Q: A lone tryptophan lies on a strand beside a largely helical site on precorrin-2 dehydrogenase from Halalkalibacter oceani.

The target's sequence is MNELPVMINLAGKSVTVVGAGKVAARHLPKLLAAGVSSVVMISPRLNPELTGYLEQSEVTWMERTVTAEESFSSDLLLLTSDDHSLHQALYRNRRPSQWVYVATDPALSDFTFPLTVKKGKLLITVSTSGISPTYARRIKQRLVATLPEDSEQDLAFLEDVRQRVLSSQLPAAMRKQLLQQAAAEEFLRQPERERSFTLLLEEAIRNN

The starting minibinder is MSEEELERQLAEVFEKETKYEYENSDDPLEKEKYRLIKEAREKGYTFRELGKVMKAARDANGDVAEEIIAALRKLLAQ

The two are predicted to dock like this:
Amino acid sequence: MNELPVMINLAGKSVTVVGAGKVAARHLPKLLAAGVSSVVMISPRLNPELTGYLEQSEVTWMERTVTAEESFSSDLLLLTSDDHSLHQALYRNRRPSQWVYVATDPALSDFTFPLTVKKGKLLITVSTSGISPTYARRIKQRLVATLPEDSEQDLAFLEDVRQRVLSSQLPAAMRKQLLQQAAAEEFLRQPERERSFTLLLEEAIRNN
Amino acid sequence: MSEEELERQLAEVFEKETKYEYENSDDPLEKEKYRLIKEAREKGYTFRELGKVMKAARDANGDVAEEIIAALRKLLAQ
Repeated sequence: MNELPVMINLAGKSVTVVGAGKVAARHLPKLLAAGVSSVVMISPRLNPELTGYLEQSEVTWMERTVTAEESFSSDLLLLTSDDHSLHQALYRNRRPSQWVYVATDPALSDFTFPLTVKKGKLLITVSTSGISPTYARRIKQRLVATLPEDSEQDLAFLEDVRQRVLSSQLPAAMRKQLLQQAAAEEFLRQPERERSFTLLLEEAIRNN
Repeated sequence: MSEEELERQLAEVFEKETKYEYENSDDPLEKEKYRLIKEAREKGYTFRELGKVMKAARDANGDVAEEIIAALRKLLAQ
């Protein structure tokens, strides 16, 4: 299966979701976190896990059945029901520019949702290209166990470092060196790392 | 639709469709999630209240089944 791992900003994009079951409940929060402008869920029934989203202005639930003759104008189309025959029909009706996720047939899908570990701004994804969800979950559990407890605080520090270094007018080689030095494990363990970096940056500025 | 009408429809879906979807799942975390939702319902929580708890867990942690289960267990321990 051909796959390109990417981070997608969905600001200004619209999504149609066919189905409102557990698959829809798994993916709707991801769409909202990506900044989607509009999500229309079409289903005669709503999984209780989705009730918390009914008050969000981006989310609309259309309480009806979808027929095989329909087509949609949204940027993304998520076919999340358990009716594969319906999905095949709707897939055939898709617009050329539309990106389609087909829960019942990953081979038809233009994109998929990998397993994700999130610790603050640290994001790790695990995909086995659909070969073994069980194996992928085991690897995810092992990765979670190895992540530093303070990785969120470390990344907040490094974010500040990056902002200060990139605005410093220092030569590119020196900026790269400072960023690498601040990210070193021994530097991150220092109790006064913010002050230590401030002194390091000030020295670099004085000498260039 | 009134809040009472929505709750009635959600209860019907829960007993007729969601029950079979979760009970027929081969994922033990989905089965545990269903069990906790059912227990919370028996204690008088509405689906709207449970939906807010589960949404808050997803907003904080992503769609991680273990975190949703932890949030439901915390609610039931109150």

How are mutants judged?

A: Structures and binding effects alike are computed rather than measured. Each mutant carries swaps in the binder and is compared with the template, the best design so far.

Q: Loop residue Asp63 forms a salt bridge with target Arg26. Is the target predicted to be bound less tightly after D63N?

A: No, about equally tightly, so the template stays. Asn63 hydrogen-bonds to that arginine's backbone, perhaps offsetting the lost bridge.

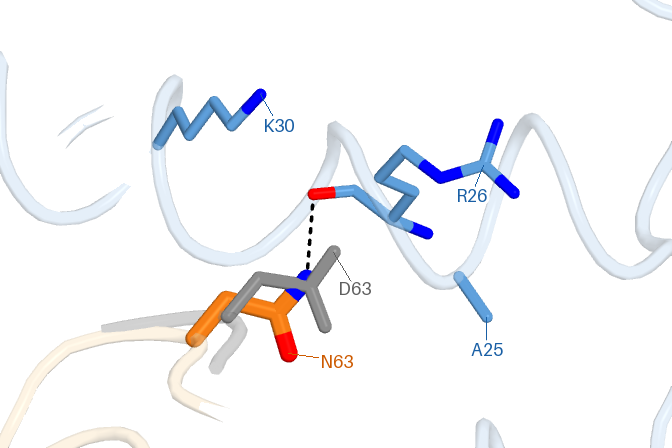
D63N, with the old side chain gray, the new one orange, and target Ala25, Arg26 and Lys30 blue. These views use one predicted model apiece and draw its polar contacts as dashes; the text counts only contacts that most of the models share.

Q: Leu29, on helix 2, has no steady target contact. What verdict would you give L29N?

A: Favourable; predicted binding goes up, and this becomes the template. Asn29 has no steady contact either. Helix 1 gains and loses contacts, but these don't clearly explain the improvement.

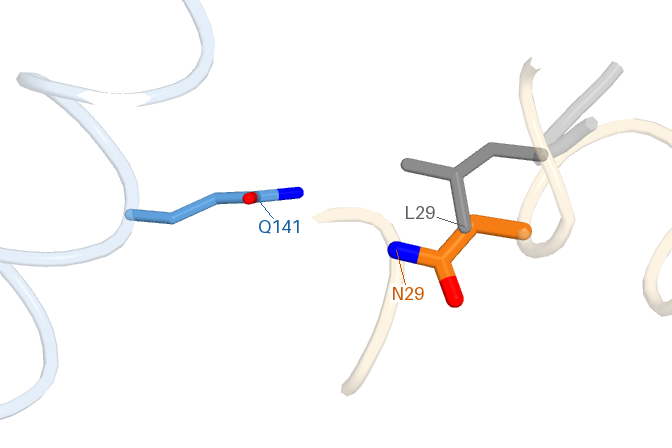
L29N, shown with target Gln141.

Q: On helix 1, Gln9 meets target Pro44, Arg45 and Glu63, and Glu21 pairs with target Lys22. On helix 3, Met54 touches target Glu49, and Lys55 target Gly52, Tyr53 and Gln56. Would Q9L+E21Y+M54Y+K55L beat the template?

A: Probably not; it is predicted to fall far short. The binder shifts, Leu9 loses contact, Tyr21 moves to target Asn47 and Pro48, and Leu55 keeps only target Tyr53. Lost polar bonds may contribute, but no swap is isolated.

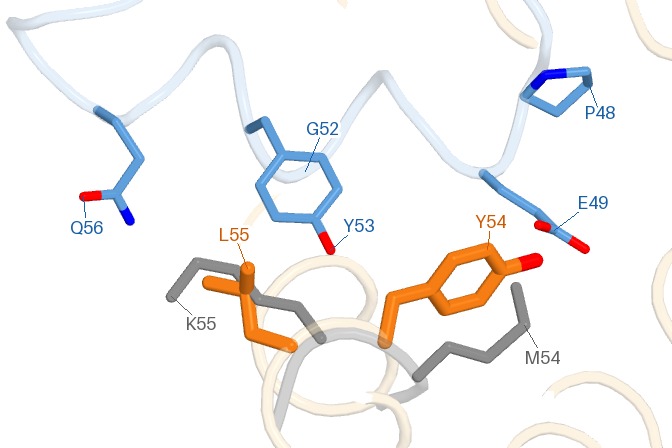
K55L and M54Y beside target Glu49, Gly52, Tyr53 and Gln56.

Q: Phe14, on helix 1, grazes target Pro48. Does F14W reduce predicted affinity?

A: Yes, it seems to decrease. Trp14 rests on the proline while binder Leu10 loses it, so the larger ring may displace its neighbour.

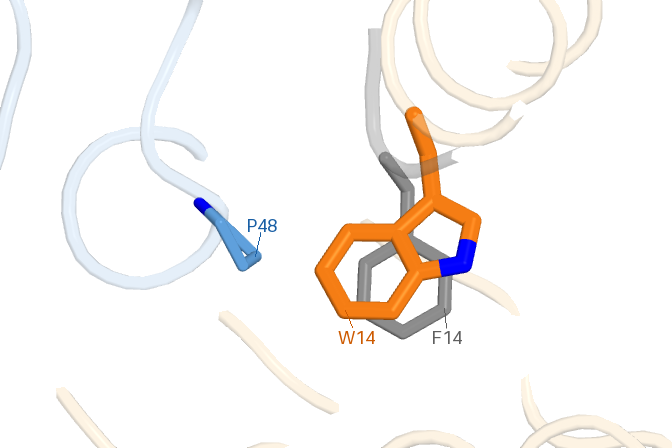
F14W beside target Pro48, with the old binder laid onto the new pose.

Q: Lys33, on helix 2, forms a salt bridge with target Glu49. Suppose K33R is introduced. What happens?

A: Modelled binding changes little, and the template stays. Arg33 keeps the bridge, suggesting either positive side chain serves.

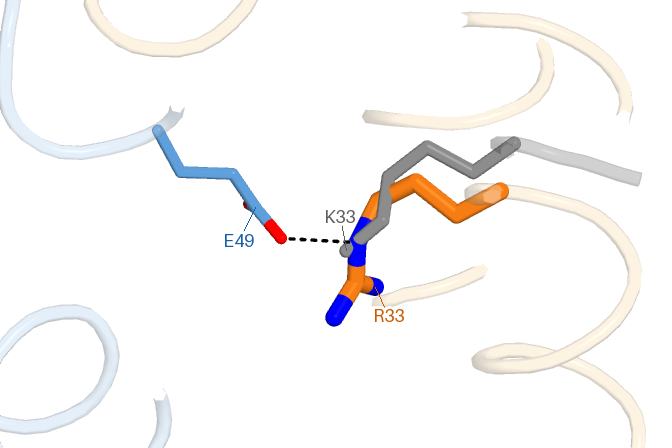
K33R beside target Glu49.

Q: Terminal Met1 touches target Trp61 and Glu63, and loop residue Asp27 brushes target Arg137. With Gln9 and Phe14 changed too, is looser binding expected from M1E+Q9L+F14Y+D27N?

A: Yes, far looser in the prediction. Leu9 reaches target Trp61 and Tyr14 target Pro48, but Glu1 and Asn27 lack steady partners. Glu1 might be repelled by target Glu63, though the swaps can't be separated.

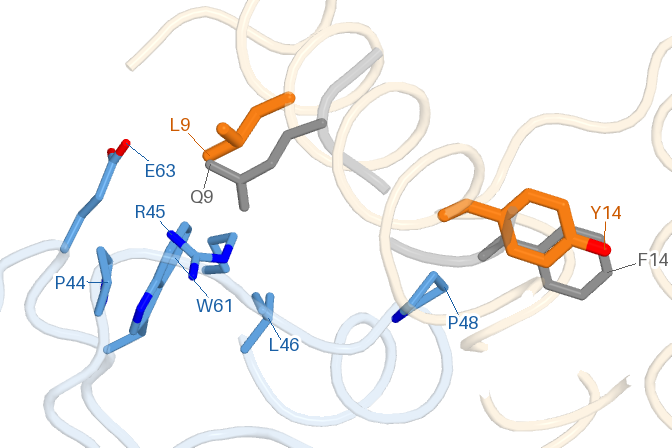
Q9L and F14Y with target Arg45, Pro48, Trp61 and Glu63.

Q: On helix 1, Leu10 touches target Leu46, Pro48 and Thr51, and Val13 target Arg45 and Pro48. Gly51, on helix 3, skims target Pro48, Thr51 and Gly52. What is your verdict on L10M+V13Y+D27M+G51Q?

A: Strongly unfavourable; predicted binding drops sharply. No reliable pose emerges, so crowding by larger side chains is only a guess.

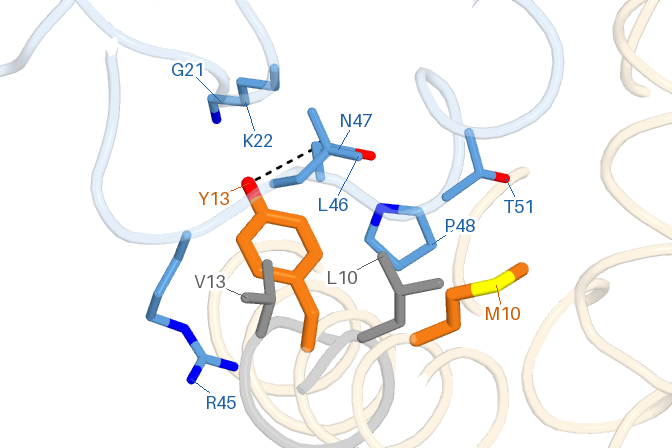
V13Y and L10M with target Arg45, Leu46, Pro48 and Thr51.

Q: K33F replaces the lysine paired with target Glu49. If built, would it beat the template?

A: Probably not; its computed binding falls short. Phe33 still touches the glutamate but cannot form a salt bridge. Since arginine is tolerated, positive charge likely matters here.

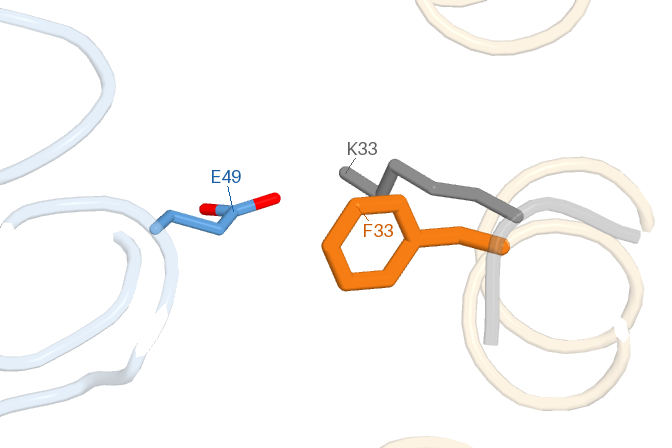
K33F beside target Glu49.

Q: Val13 leans on target Arg45 and Pro48. Does V13S reduce predicted affinity?

A: No, it seems to increase, and Ser13 joins Asn29 in the template. Serine only grazes target Arg45, which regains a salt bridge with binder Glu17. A small polar residue may suit this spot, though that bridge also returns in losing mutants.

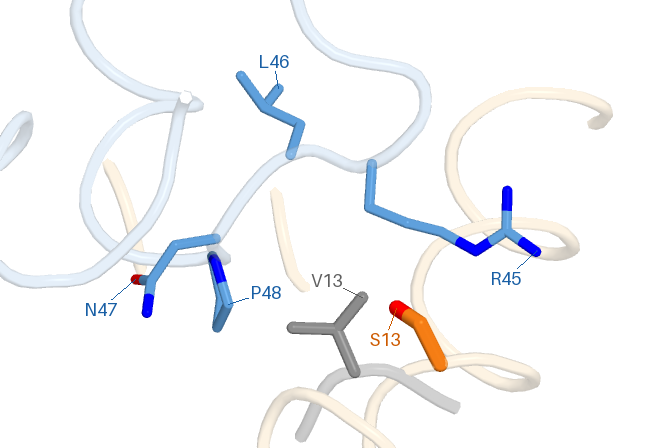
V13S with target Arg45, Leu46, Asn47 and Pro48.

Q: Glu21 now hydrogen-bonds to target Lys22 and Asn47, Lys55 lies across target Gly52, Tyr53 and Gln56, Asn61 on helix 3 brushes target Val117 and Lys118, and Asp63 pairs with target Arg26. What would E21Q+K55S+N61D+D63Q do?

A: Binding is expected to weaken. In a shifted pose, Asp61 pairs with target Lys140, but Gln21 disengages, Ser55 keeps only target Tyr53, and Gln63 loses the bridge. The losses plausibly outweigh the gain.

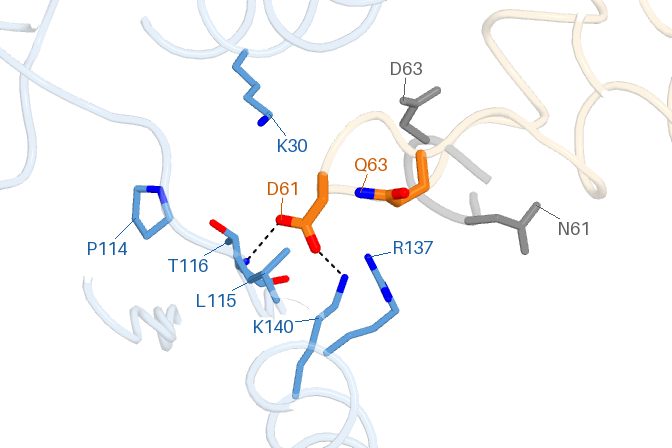
N61D and D63Q with target Leu115, Thr116, Arg137 and Lys140, the old binder laid onto the new pose.

Q: Lys19, on helix 1, has no lasting target contact. Is the target predicted to be held less tightly after K19E?

A: Yes, far less tightly. Glu19 has no partner on the target either, so direct contacts don't explain it. Reversing the charge might unsettle this glutamate-rich helix.

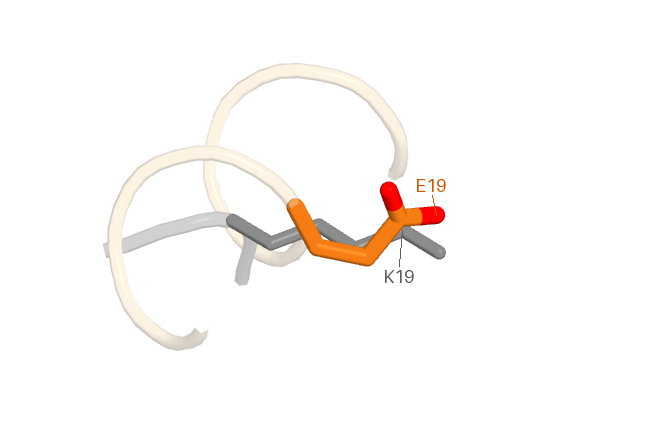
K19E, with the old binder laid onto the new pose and no target residue close enough to draw.

Q: Glu17, on helix 1, pairs with target Arg45, and Glu66, on helix 4, hydrogen-bonds to target Gln141. With Glu21 and Asp63 also swapped, how do you rate E17Q+E21W+D63Q+E66N?

A: Unfavourable; modelled binding goes down. The binder shifts, and Gln17 and Trp21 bond to the backbone of target Leu46. Trp21 makes broad contact, yet the salt bridges to target Arg45 and Arg26 vanish, which may cost more.

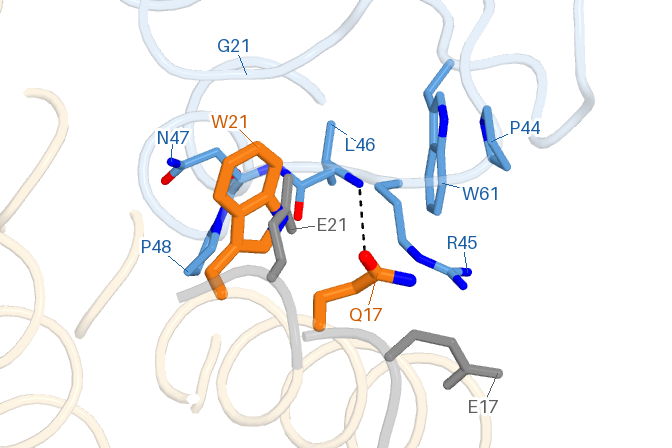
E21W and E17Q with target Arg45, Leu46, Asn47 and Pro48, the old binder laid onto the new pose.

Q: Glu30, on helix 2, pairs with target Lys22 and lies near target Glu49. Would E30S beat the template?

A: Probably not; they are predicted to be even, so Glu30 stays. Ser30 hydrogen-bonds to the lysine, and relief from like-charge repulsion may balance the lost bridge.

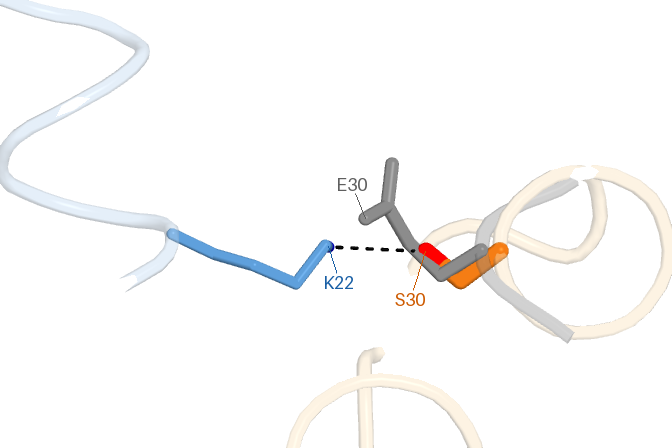
E30S beside target Lys22.

Q: Phe47, on helix 3, rests on target Pro48, and its backbone bonds to target Thr51. Does F47E reduce computed affinity?

A: Yes, it seems to decrease. Glu47 merely skims the threonine; a carboxylate is probably a poor substitute for nonpolar packing.

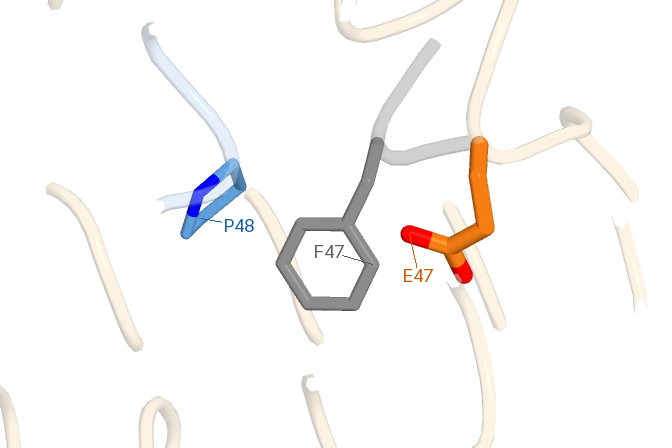
F47E beside target Pro48.

Q: Asp27 lightly touches target Arg137. Suppose D27L is introduced?

A: Predicted binding weakens. Leu27 settles against that arginine, but salt bridges from binder Glu30 and Lys52 to target Lys22 and Glu55 disappear. Aspartate may help shape the loop leading into helix 2.

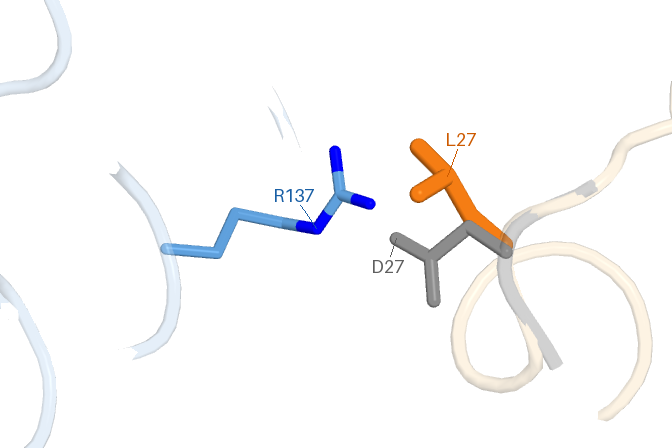
D27L beside target Arg137.

Q: Gln9 bonds to target Glu63, Ser13 grazes target Arg45, Phe47 covers target Pro48, and neighbouring Arg48 pairs with target Glu55. Is looser binding expected after Q9L+S13T+F47I+R48W?

A: No, tighter binding is predicted, and this becomes the template. The binder shifts, placing Leu9 against target Trp61 and Glu63, Thr13 against target Leu46, and Ile47 and Trp48 against target Thr51. Added nonpolar packing may help, but the credit belongs to the set.

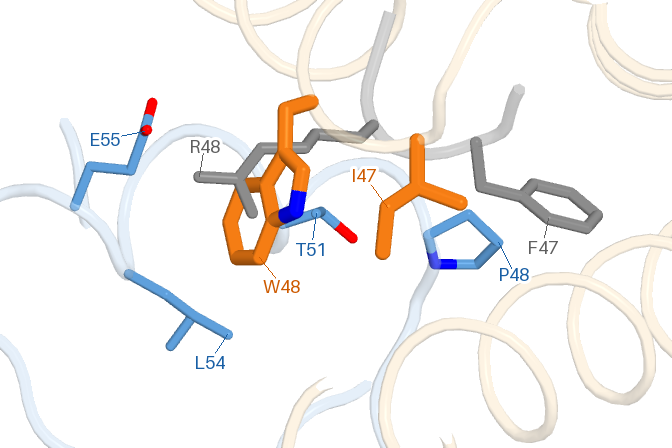
R48W and F47I with target Pro48, Thr51, Leu54 and Glu55.

Q: L9R+T13Q+E30Y+W48R changes three of those residues, plus the glutamate paired with target Lys22. What is the verdict?

A: Unfavourable; computed binding goes down. Arg9 and Arg48 form salt bridges with target Glu63 and Glu55, Gln13 bonds to the target's backbone, and Tyr30 leans on the lysine. The new polar links apparently don't repay the lost packing and Glu30 bridge.

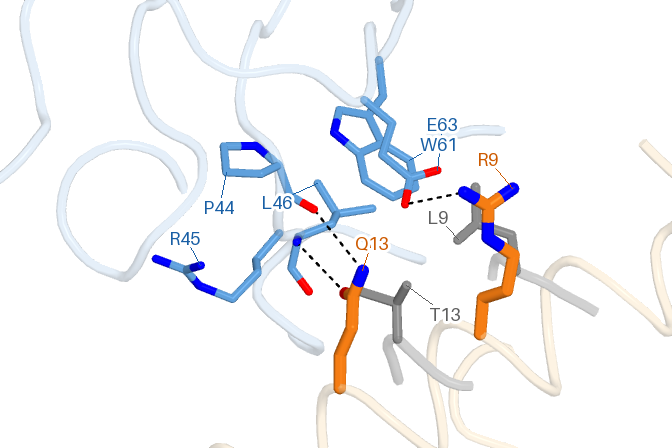
T13Q and L9R with target Pro44, Arg45, Leu46, Trp61 and Glu63.

Q: Glu17 and Glu21 pair with target Arg45 and Lys22, Tyr34 on helix 2 hydrogen-bonds to target Asn47 and Glu49, and Ile47 touches target Thr51. Would E17V+E21K+Y34H+I47M beat the template?

A: Probably not; it is predicted to fall far short, with no trustworthy pose. Removing acids that face positive residues is a plausible but unisolated cause.

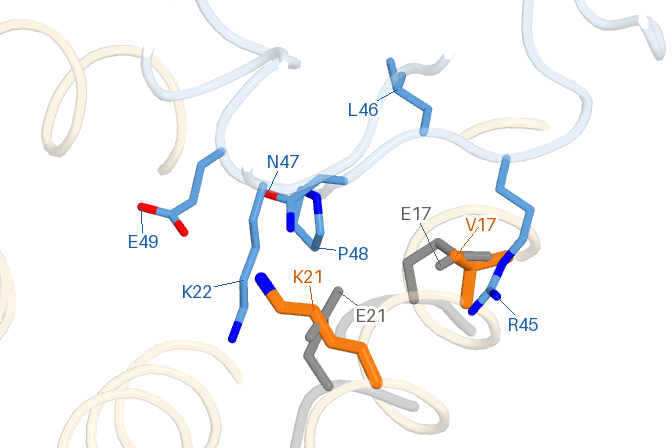
E17V and E21K with target Lys22, Arg45 and Asn47, the mutant laid onto the template's pose.

Q: Which design comes out best overall?

A: The one carrying Q9L+V13T+L29N+F47I+R48W relative to the start. It is predicted to bind far better than the starting design, with a confidently modelled interface.

Its sequence is MSEEELERLLAETFEKETKYEYENSDDPNEKEKYRLIKEAREKGYTIWELGKVMKAARDANGDVAEEIIAALRKLLAQ

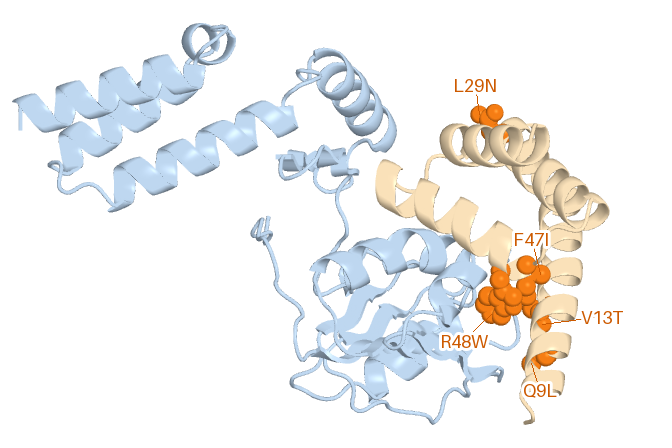
The final complex, target pale blue and binder pale orange, with side chains that differ from the start as orange spheres.

Q: What does this target want from a binder?

A: The predictions favour nonpolar packing alongside matched charges. Binder Leu9 and Leu10 cover target Trp61, Phe14 meets target Pro48, and Ile47 and Trp48 meet target Thr51. Binder position 13 seems to prefer a small polar side chain.

They also favour positive residues facing target Glu49, supplied by Lys33 and Arg58, and acids at binder positions 17 and 21 facing target Arg45 and Lys22, with binder Tyr34 adding hydrogen bonds. Among these polar positions, only 33 is probed alone.

They disfavour tryptophan at binder position 14, glutamate at 19 or 47, leucine at 27 and phenylalanine at 33. Extra contacts don't guarantee better predicted binding, and residues without steady target contacts, such as binder Lys19 and Asn29, can be worth keeping.